# Design review: a nanobody against the Phe41 strand of anthranilate synthase

A phenylalanine on a strand, with a histidine and an aspartate right after it, is the most distinctive feature of this site on anthranilate synthase, the enzyme that makes anthranilate for tryptophan biosynthesis. The chain used here may be only one domain of the enzyme. The binder is a nanobody, and both chains are numbered sequentially from their first residue, so its positions do not follow an antibody numbering scheme.

Target, anthranilate synthase: MRAFEGTAILGVCLGHQAINLAYGGTINRTAPVHGKASEIFHDGRGIFRGLQSPLKGGRYHSLAVEDLAPPLRITATTSDGVVMGVRHRSLPVEGVQFHPESVLTPEGKRLIANWLEGLGR

Starting nanobody: EVQLVESGGGLVQAGGSLRLSCAASGSIPSIFLMGWYRQAPGKQRVVVASIMTGDHISYSNSVKGRFTISRDNAKNTVYLQMNSLKPEDTAVYYCWLNYGIGRPYWGQGTQVTVSS

Structure prediction before any mutation:
């Protein structure tokens, strides 16, 4: 992650997992999800500001965060405890496990708009 | 291991109020997300209200303006104030706790019955 110092990053799905790995966390297998929407509870901040909690998020994955990297905080999760979002405590680095671009994620464009608005600050 | 103990359920007439409590006990280093689900007879368990670490509160549309979720972090307790109750609010109400990662914890449920 030192190569990304000074660069704002939003990681989606594999990118979310890569952020956790890069900052010292772990990823492991989870029950596979192949194109299903889940209820995603979130903190209402950053990329999630103004979005309903829970929101519906499309999921396509068989791996998930196991141990959260120390400089990250959890920003979103499912009711059964699968991490769905992380944010770096000090850097402009966020990730989501679900797919904001999916038709299964109705508020996905709003989430991306929130991210882009944060970059102009 | 965490244990969740609900209380405050019962029978109430339509238009009345109830206050549910859910106390979490055991080794609880932090609570990320707590809330309430309900299950009406023959229906799926659905979320009613949640409160996440910090102050992010969420309600289902069917209870907005009538129910208020709150918590007392010193007691690891979440409350659900239910006002203007309707017969369709009749359900078993389950307290629920999620640390953000790993398995969730569920209470045993408390019955709320709203008579017309």
């Amino acid at each position: 992650m030192r190569a990304f110092e000074g660069t704002a990053i939003l990681g989606v799905c594999l990118g979310h997992q890569a952020i956790n790995l890069a900052y010292g966390g772990t990823i492991n297998r989870t029950a596979p999800v192949h194109g299903k929407a889940s209820e995603i509870f979130h903190d209402g901040r950053g990329i999630f500001r103004g979005l309903q909690s829970p929101l519906k998020g499309g999921r396509y994955h068989s791996l998930a965060v196991e141990d959260l990297a120390p400089p990250l905080r959890i920003t979103a999760t499912t009711s059964d405890g699968v991490v769905m979002g992380v944010r770096h405590r000090s850097l402009p680095v966020e990730g989501v496990q679900f797919h904001p671009e999916s038709v299964l994620t109705p508020e996905g464009k709003r989430l991306i708009a929130n991210w882009l608005e944060g970059l102009g600050r | 291991e965490v244990q969740l103990v609900e209380s405050g359920g019962g029978l109430v007439q339509a238009g009345g109020s109830l206050r549910l409590s859910c106390a979490a006990s055991g080794s609880i280093p932090s609570i990320f997300l707590m809330g309430w689900y309900r299950q009406a007879p023959g229906k799926q368990r659905v979320v009613v209200a949640s409160i996440m670490t910090g102050d992010h509160i969420s309600y289902s549309n069917s209870v907005k303006g009538r129910f208020t979720i709150s918590r007392d972090n010193a007691k690891n307790t979440v409350y659900l104030q239910m006002n203007s109750l309707k017969p369709e609010d009749t359900a078993v109400y389950y307290c629920w706790l999620n640390y953000g990662i790993g398995r969730p914890y569920w209470g045993q449920g408390t019955q709320v019955t709203v008579s017309s």

The phenylalanine is the target's Phe41. In the starting model it is covered by the binder's Leu33, Val47, Ser50, Met52 and Trp96. On one side of it lies a loop containing the target's Arg45 and Ser53, which faces the binder's CDR2. On the other are a strand with Ile74 and Thr77 and a loop running from Thr78 to Val83, which face CDR1 and CDR3. The site therefore combines a greasy aromatic center, one positive charge, and a good deal of exposed backbone.

Structures and outcomes here are computed: a structure prediction model supplies them, and no assay has measured binding. Each variant is compared with the reference, meaning the best design so far, which at first is the starting nanobody.

## 1. Serine 50 to asparagine, glycine 100 to alanine

Two mutations are made together. Ser50, in CDR2, packs against the target's Phe41. Gly100, in CDR3, uses its backbone to hydrogen bond with the target's Thr77.

The double variant vs. the reference: much weaker, by prediction. The starting design remains the reference.

The model finds no placement of this variant that it trusts, so there are no new contacts to read. Both mutations enlarge a small residue at the interface, and crowding is a plausible cause, but the pair cannot show which position is responsible.

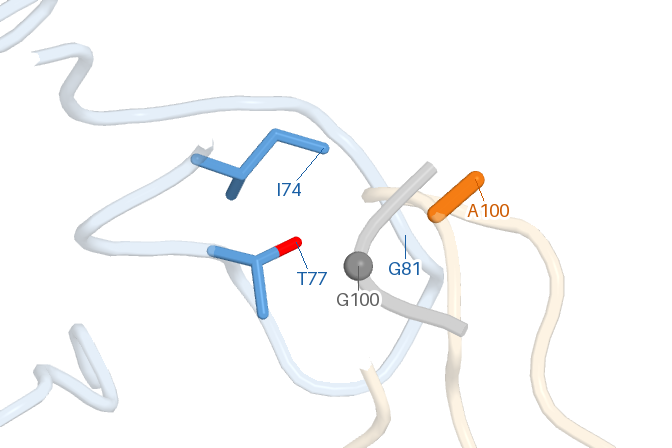
The binder's glycine 100 to alanine mutation, old side chain gray and new one orange, near the target's Ile74, Thr77 and Gly81 in blue. In every panel, a dashed line is a polar contact in that particular model; the text follows the consensus of the predictions, so the two can differ.

## 2. Phenylalanine 32 to tryptophan, aspartate 55 to asparagine

Phe32, in CDR1, packs on the target's Ile74 and Thr77. Asp55, in CDR2, forms a salt bridge with the target's Arg45. This variant changes both.

In silico, the two mutations together should lower affinity for the target by a large margin. The reference does not change.

Again no reliable pose emerges. Asparagine carries no charge, so the salt bridge to Arg45 cannot form, which probably hurts. The larger tryptophan may also contribute, and this variant does not separate the two.

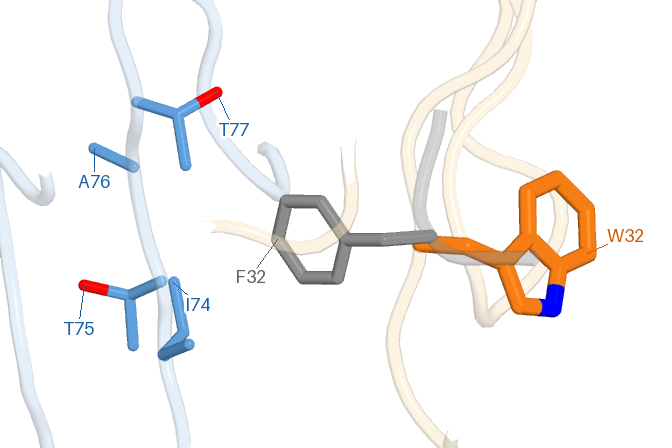
The binder's phenylalanine 32 to tryptophan mutation beside the target's Ile74, Thr75, Ala76 and Thr77.

## 3. Serine 58 to asparagine

Ser58 sits in CDR2, where its side chain hydrogen bonds to the backbone of the target's Ser53 and also packs against that residue. Here it is the only residue changed.

It is asparagine 58 that is being evaluated, and the resulting binder is predicted to be far looser than the reference, which stays in place.

The model gives no dependable pose. Asparagine can hydrogen bond too, so lost polarity is an unlikely explanation. Its greater size is the likelier one, in a spot where serine already lies against the target.

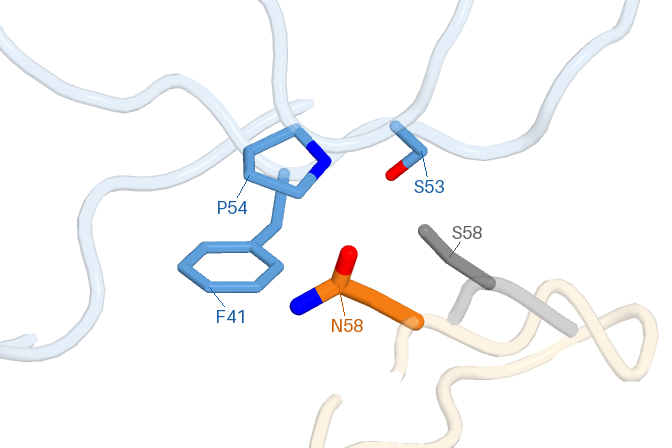
The binder's serine 58 to asparagine mutation near the target's Phe41, Ser53 and Pro54.

## 4. Proline 104 to glycine

Pro104, late in CDR3, packs on the target's Asp80. The mutation to glycine removes its side chain.

Glycine 104 vs. the reference: weaker, according to the model. The starting design is still the one to build on.

No confident arrangement is available for comparison. The simplest inference is that glycine has no side chain with which to cover Asp80.

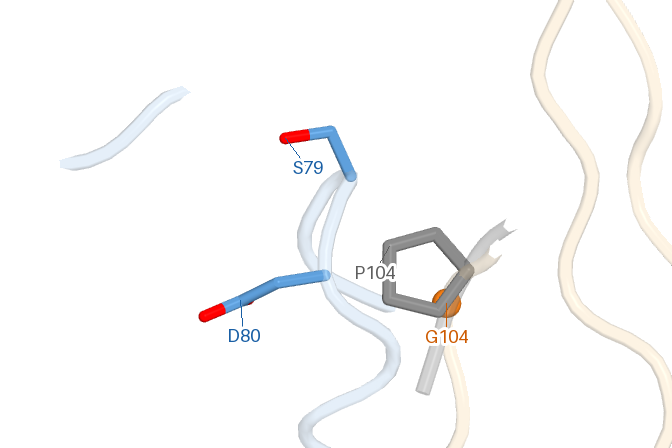
The binder's proline 104 to glycine mutation beside the target's Ser79 and Asp80.

## 5. Glycine 102 to asparagine

Gly102, in CDR3, pairs with the target's Gly81 through a hydrogen bond between the two backbones. The mutation adds a polar side chain at this position.

In silico, asparagine 102 should raise affinity for the target. This variant becomes the new reference.

The backbone bond to Gly81 survives. Elsewhere, Met52 now also packs on the target's Ala76, while Gly100 loses its bond to Thr77 and Ile101 no longer packs on Val65 or Glu66. More contacts are lost than gained, so the contacts do not explain the predicted improvement.

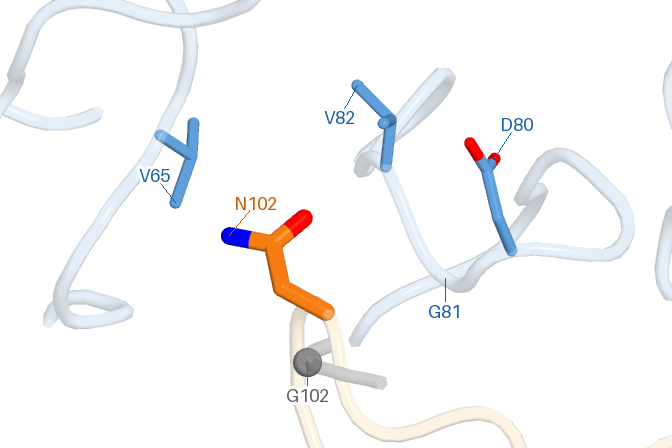
The binder's glycine 102 to asparagine mutation near the target's Val65, Asp80, Gly81 and Val82.

## 6. Tryptophan 96 to phenylalanine

Trp96, in CDR3, packs on the target's Phe41 and Ser79, and its side chain hydrogen bonds to the backbone of Ser79. Phenylalanine is also aromatic but has no polar group.

It is phenylalanine 96 that is being evaluated, and the resulting binder is predicted to be about as tight as the reference. Tryptophan is kept.

Phe96 still packs on both target residues but loses the hydrogen bond. Nearby, Leu33 reaches Thr77, and Tyr37 packs on Phe41 and hydrogen bonds to Glu39. These added contacts may offset the lost one.

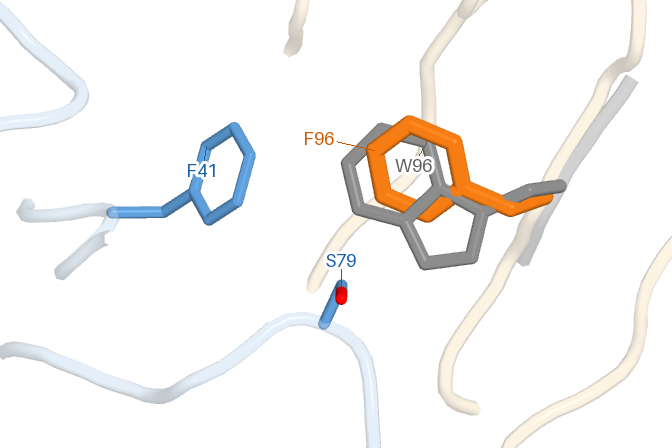
The binder's tryptophan 96 to phenylalanine mutation against the target's Phe41 and Ser79.

## 7. Isoleucine 31 to leucine, asparagine 98 to glutamine

Ile31, in CDR1, has no steady contact with the target. Asn98, in CDR3, uses its side chain to hydrogen bond to the backbone of the target's Ser79. Both residues are replaced.

The double variant vs. the reference: much weaker, in the model's estimate. The reference carries on unchanged.

The predicted pose is too uncertain to interpret. Glutamine has the same polar group as asparagine on a longer side chain, and that extra length may not fit beside Ser79. Since leucine 31 arrives at the same time, this remains a suspicion.

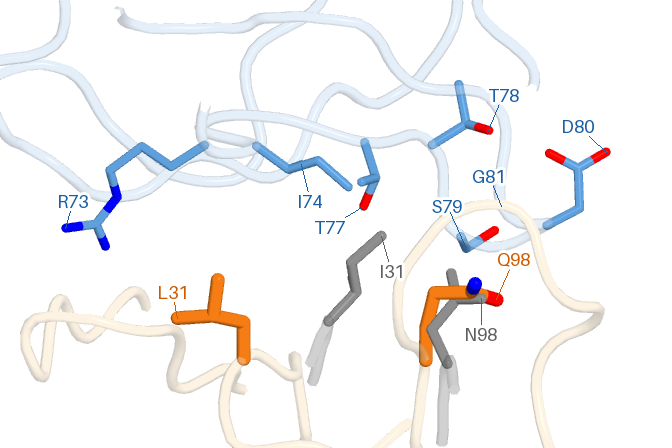
The binder's asparagine 98 to glutamine and isoleucine 31 to leucine mutations, with the target's Arg73, Ile74 and Thr77 to Gly81.

## 8. Proline 104 to glutamine

This variant returns to Pro104 and its packing on the target's Asp80, now substituting a long, polar side chain.

In silico, glutamine 104 should lower affinity for the target, and by a wide margin. Proline stays in the reference.

The model offers no pose worth reading. Glutamine is bigger than proline, and glycine is smaller, yet both are predicted to weaken binding. Size alone does not account for that; what both lack is a compact, nonpolar side chain to set against Asp80.

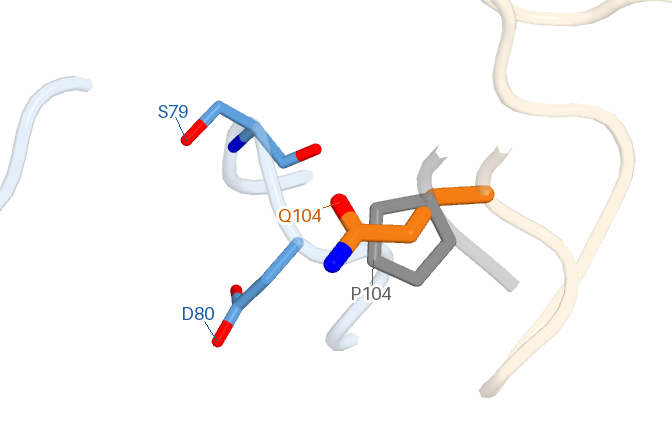
The binder's proline 104 to glutamine mutation beside the target's Ser79 and Asp80.

## 9. Methionine 52 to phenylalanine

Met52, in CDR2, packs in the current reference on the target's His42, Asp43, Thr75 and Ala76. The mutation replaces a flexible side chain with an aromatic ring.

It is phenylalanine 52 that is being evaluated, and the resulting binder is predicted to be tighter than the reference. It takes over that role.

Phe52 keeps all four contacts and adds Phe41 and Thr77. A broad nonpolar ring probably suits this surface, which has the target's own phenylalanine within reach.

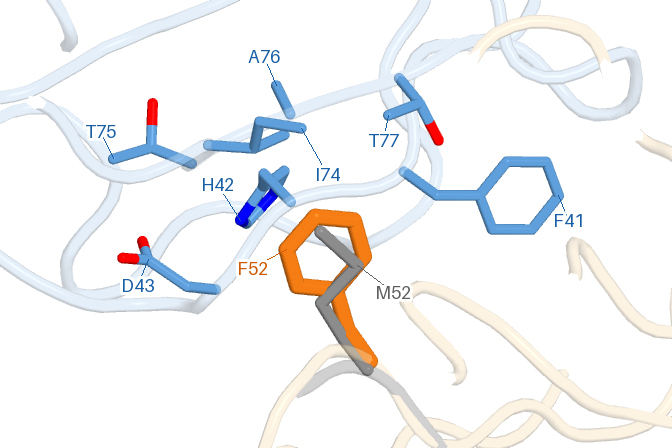
The binder's methionine 52 to phenylalanine mutation across the target's Phe41, His42, Asp43 and Ile74 to Thr77.

## 10. Phenylalanine 52 to histidine

The same position is changed again. Phe52 now packs on the target's Phe41, His42, Asp43, Thr75, Ala76 and Thr77, and histidine would keep a ring there while making it smaller and more polar.

Histidine 52 vs. the reference: weaker, as modelled. Phenylalanine 52 is retained.

His52 hydrogen bonds to the backbone of Phe41 and to Thr77, and Ser58 gains a bond to the backbone of Ser53. Packing on Asp43 and Thr75 disappears. The likely reading is that new polar contacts do not repay the lost nonpolar cover.

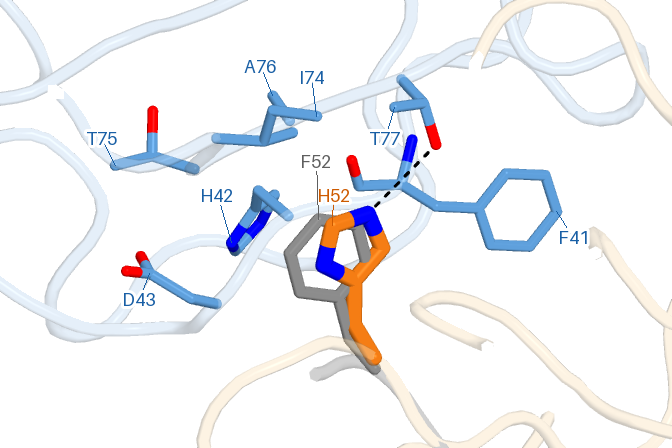
The binder's phenylalanine 52 to histidine mutation over the target's Phe41, His42, Asp43 and Ile74 to Thr77.

## 11. Threonine 53 to glycine, histidine 56 to phenylalanine

Both mutations fall in CDR2. Thr53 has no steady contact with the target, while His56 packs on the target's Asp43 and Gly44.

In silico, this pair should raise affinity for the target. The double variant becomes the reference.

Gly53 remains without a steady contact. Phe56 packs on His42, Asp43, Gly44 and Ser53, a wider footprint than histidine had, although Phe52 lets go of Thr77. The larger nonpolar ring at 56 is a reasonable explanation, but glycine 53 was not tested apart from it.

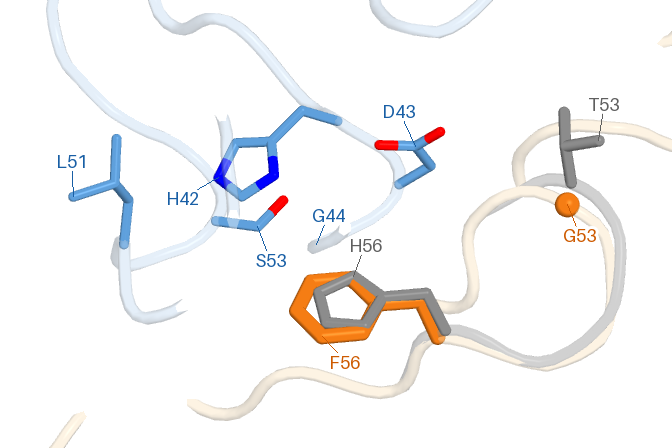
The binder's histidine 56 to phenylalanine and threonine 53 to glycine mutations near the target's His42, Asp43, Gly44, Leu51 and Ser53.

## 12. Aspartate 55 to glycine, asparagine 102 to aspartate, arginine 103 to histidine

Three mutations are combined. Asp55 holds the salt bridge to the target's Arg45, Asn102 keeps the backbone bond to Gly81, and Arg103 makes only slight contact with Asp80.

It is this triple variant that is being evaluated, and the resulting binder is predicted to be much looser than the reference, which is left as it was.

Gly55 has no steady contact, so the salt bridge is gone. Asp102 preserves the backbone bond, His103 still only grazes Asp80, and Ser58 picks up a hydrogen bond to Gln52. Losing the charge pair is the clearest visible damage, though the other two mutations may share the blame.

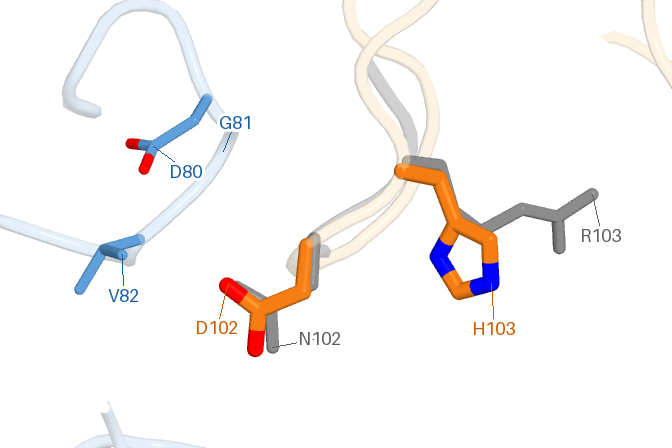
The binder's asparagine 102 to aspartate and arginine 103 to histidine mutations near the target's Asp80, Gly81 and Val82.

## 13. Phenylalanine 32 to isoleucine

Phe32, in CDR1, now packs on the target's Thr77 alone. Isoleucine is smaller but still nonpolar.

Isoleucine 32 vs. the reference: equivalent, by prediction. Phenylalanine stays for now.

Ile32 touches Ile74 and Thr77 only lightly. A modest nonpolar contact seems to be enough here, whichever of the two side chains provides it.

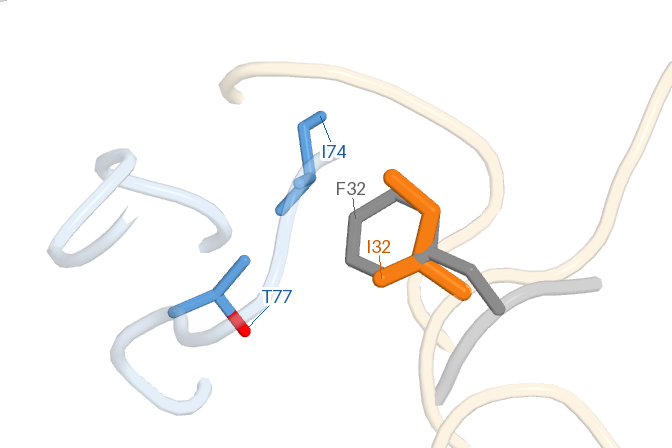
The binder's phenylalanine 32 to isoleucine mutation beside the target's Ile74 and Thr77.

## 14. Phenylalanine 32 to isoleucine, asparagine 98 to valine, proline 104 to alanine

Isoleucine 32 returns with two CDR3 mutations. Phe32 packs on the target's Thr77, Asn98 hydrogen bonds through its side chain to the backbone of Ser79, and Pro104 packs on Asp80.

In silico, the three mutations together should raise affinity for the target. This variant is the new reference.

Ile32 packs on Ile74. Val98 gives up the hydrogen bond and packs on Gly81 instead, and Ala104 keeps the contact with Asp80. Isoleucine 32 made no predicted difference alone, so the gain probably comes from the CDR3 mutations or from the combination, which this variant cannot divide further.

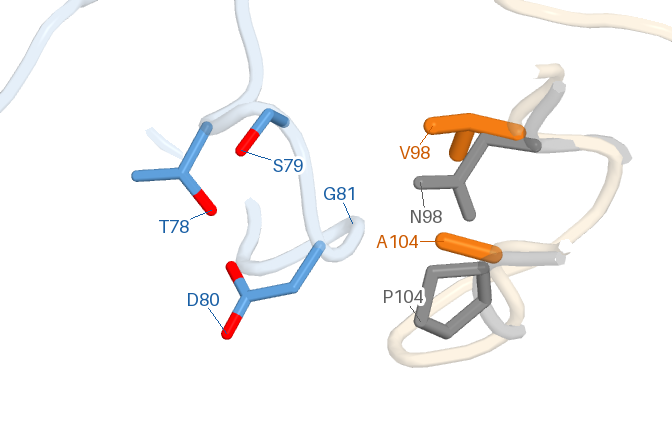
The binder's asparagine 98 to valine and proline 104 to alanine mutations along the target's Thr78, Ser79, Asp80 and Gly81.

## 15. Isoleucine 31 to valine, methionine 34 to leucine

Both residues are in CDR1, and neither has a steady contact with the target. Each is exchanged for another nonpolar residue.

It is this conservative pair that is being evaluated, and the resulting binder is predicted to be about as tight as the reference. Ile31 and Met34 are kept.

Val31 and Leu34 also make no steady contact. With similar chemistry and no direct role at the interface, little change is to be expected.

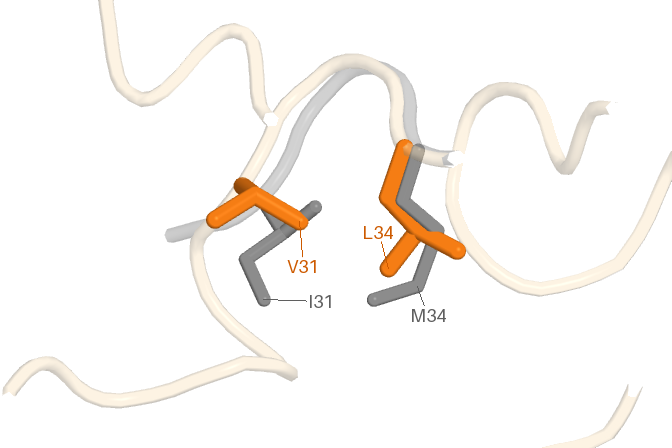
The binder's isoleucine 31 to valine and methionine 34 to leucine mutations, with no target residue close enough to be drawn.

## 16. Phenylalanine 52 to glycine, phenylalanine 56 to methionine

Both CDR2 aromatics are replaced. Phe52 packs on the target's Phe41, His42, Asp43, Thr75 and Ala76; Phe56 packs on His42, Asp43, Gly44 and Ser53.

The double variant vs. the reference: weaker, the model predicts. The reference keeps both phenylalanines.

Met56 holds all four of its predecessor's contacts, whereas Gly52 has none. The salt bridge from Asp55 to Arg45 and the backbone bond from Tyr59 to Gln52 also vanish, while Ser58 gains a bond to the backbone of Ser53. The missing side chain at 52 is the likeliest source of the loss, although the two mutations were not separated.

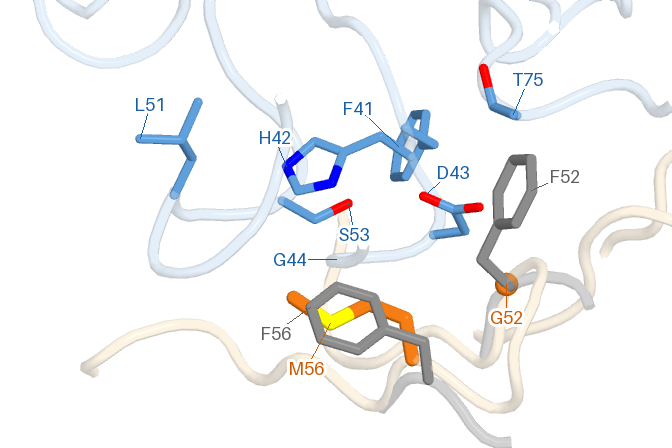
The binder's phenylalanine 56 to methionine and phenylalanine 52 to glycine mutations near the target's Phe41 to Gly44, Leu51, Ser53 and Thr75.

## The best design

The variant from the fourteenth trial is the best overall, and it is predicted to bind far more strongly than the starting nanobody. It differs at seven positions: Ile32, Phe52, Gly53, Phe56, Val98, Asn102 and Ala104.

Best nanobody: EVQLVESGGGLVQAGGSLRLSCAASGSIPSIILMGWYRQAPGKQRVVVASIFGGDFISYSNSVKGRFTISRDNAKNTVYLQMNSLKPEDTAVYYCWLVYGINRAYWGQGTQVTVSS

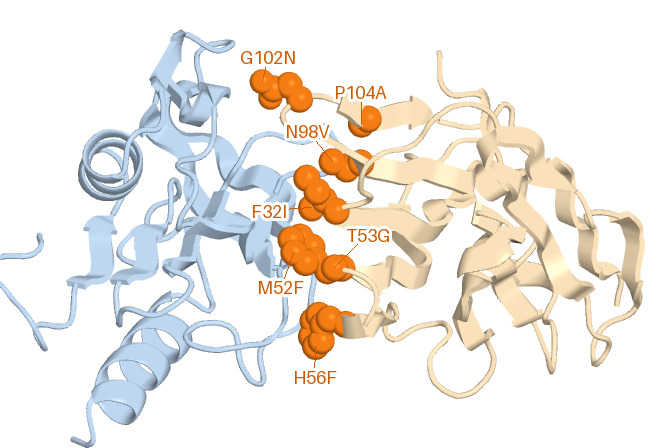
The whole complex, with the target in pale blue, the binder in pale orange, and the side chains that differ from the start as orange spheres.

## What this target wants from a binder

The predictions favor a nonpolar, aromatic CDR2 laid over the target's Phe41 strand. Position 52 carries the clearest lesson: phenylalanine is preferred to methionine and histidine, and glycine fared badly in a pair. Phenylalanine also looks good at 56, though it was only ever tested alongside other mutations.

Between those rings, keep aspartate at 55 to answer the target's Arg45. Both replacements lacked the charge and came in much weaker variants, though never alone. Keep serine at 58, where asparagine was costly by itself. Small residues at 50 and 100 are the cautious choice, since enlarging both together went badly.

In CDR3, position 104 favors a compact nonpolar side chain against Asp80: proline or alanine, not glycine or glutamine. Asparagine at 102 helps for reasons the contacts do not reveal. Valine at 98 belongs to a successful combination, while glutamine there belongs to a failed one. An aromatic residue at 96 covers Phe41, and tryptophan and phenylalanine appear interchangeable.

CDR1 asks for less. Phenylalanine and isoleucine perform alike at 32, and conservative changes at 31 and 34 gain nothing. What to avoid, above all, is trading nonpolar cover at 52 for polar contacts, giving up the charge at 55, or adding bulk at 58.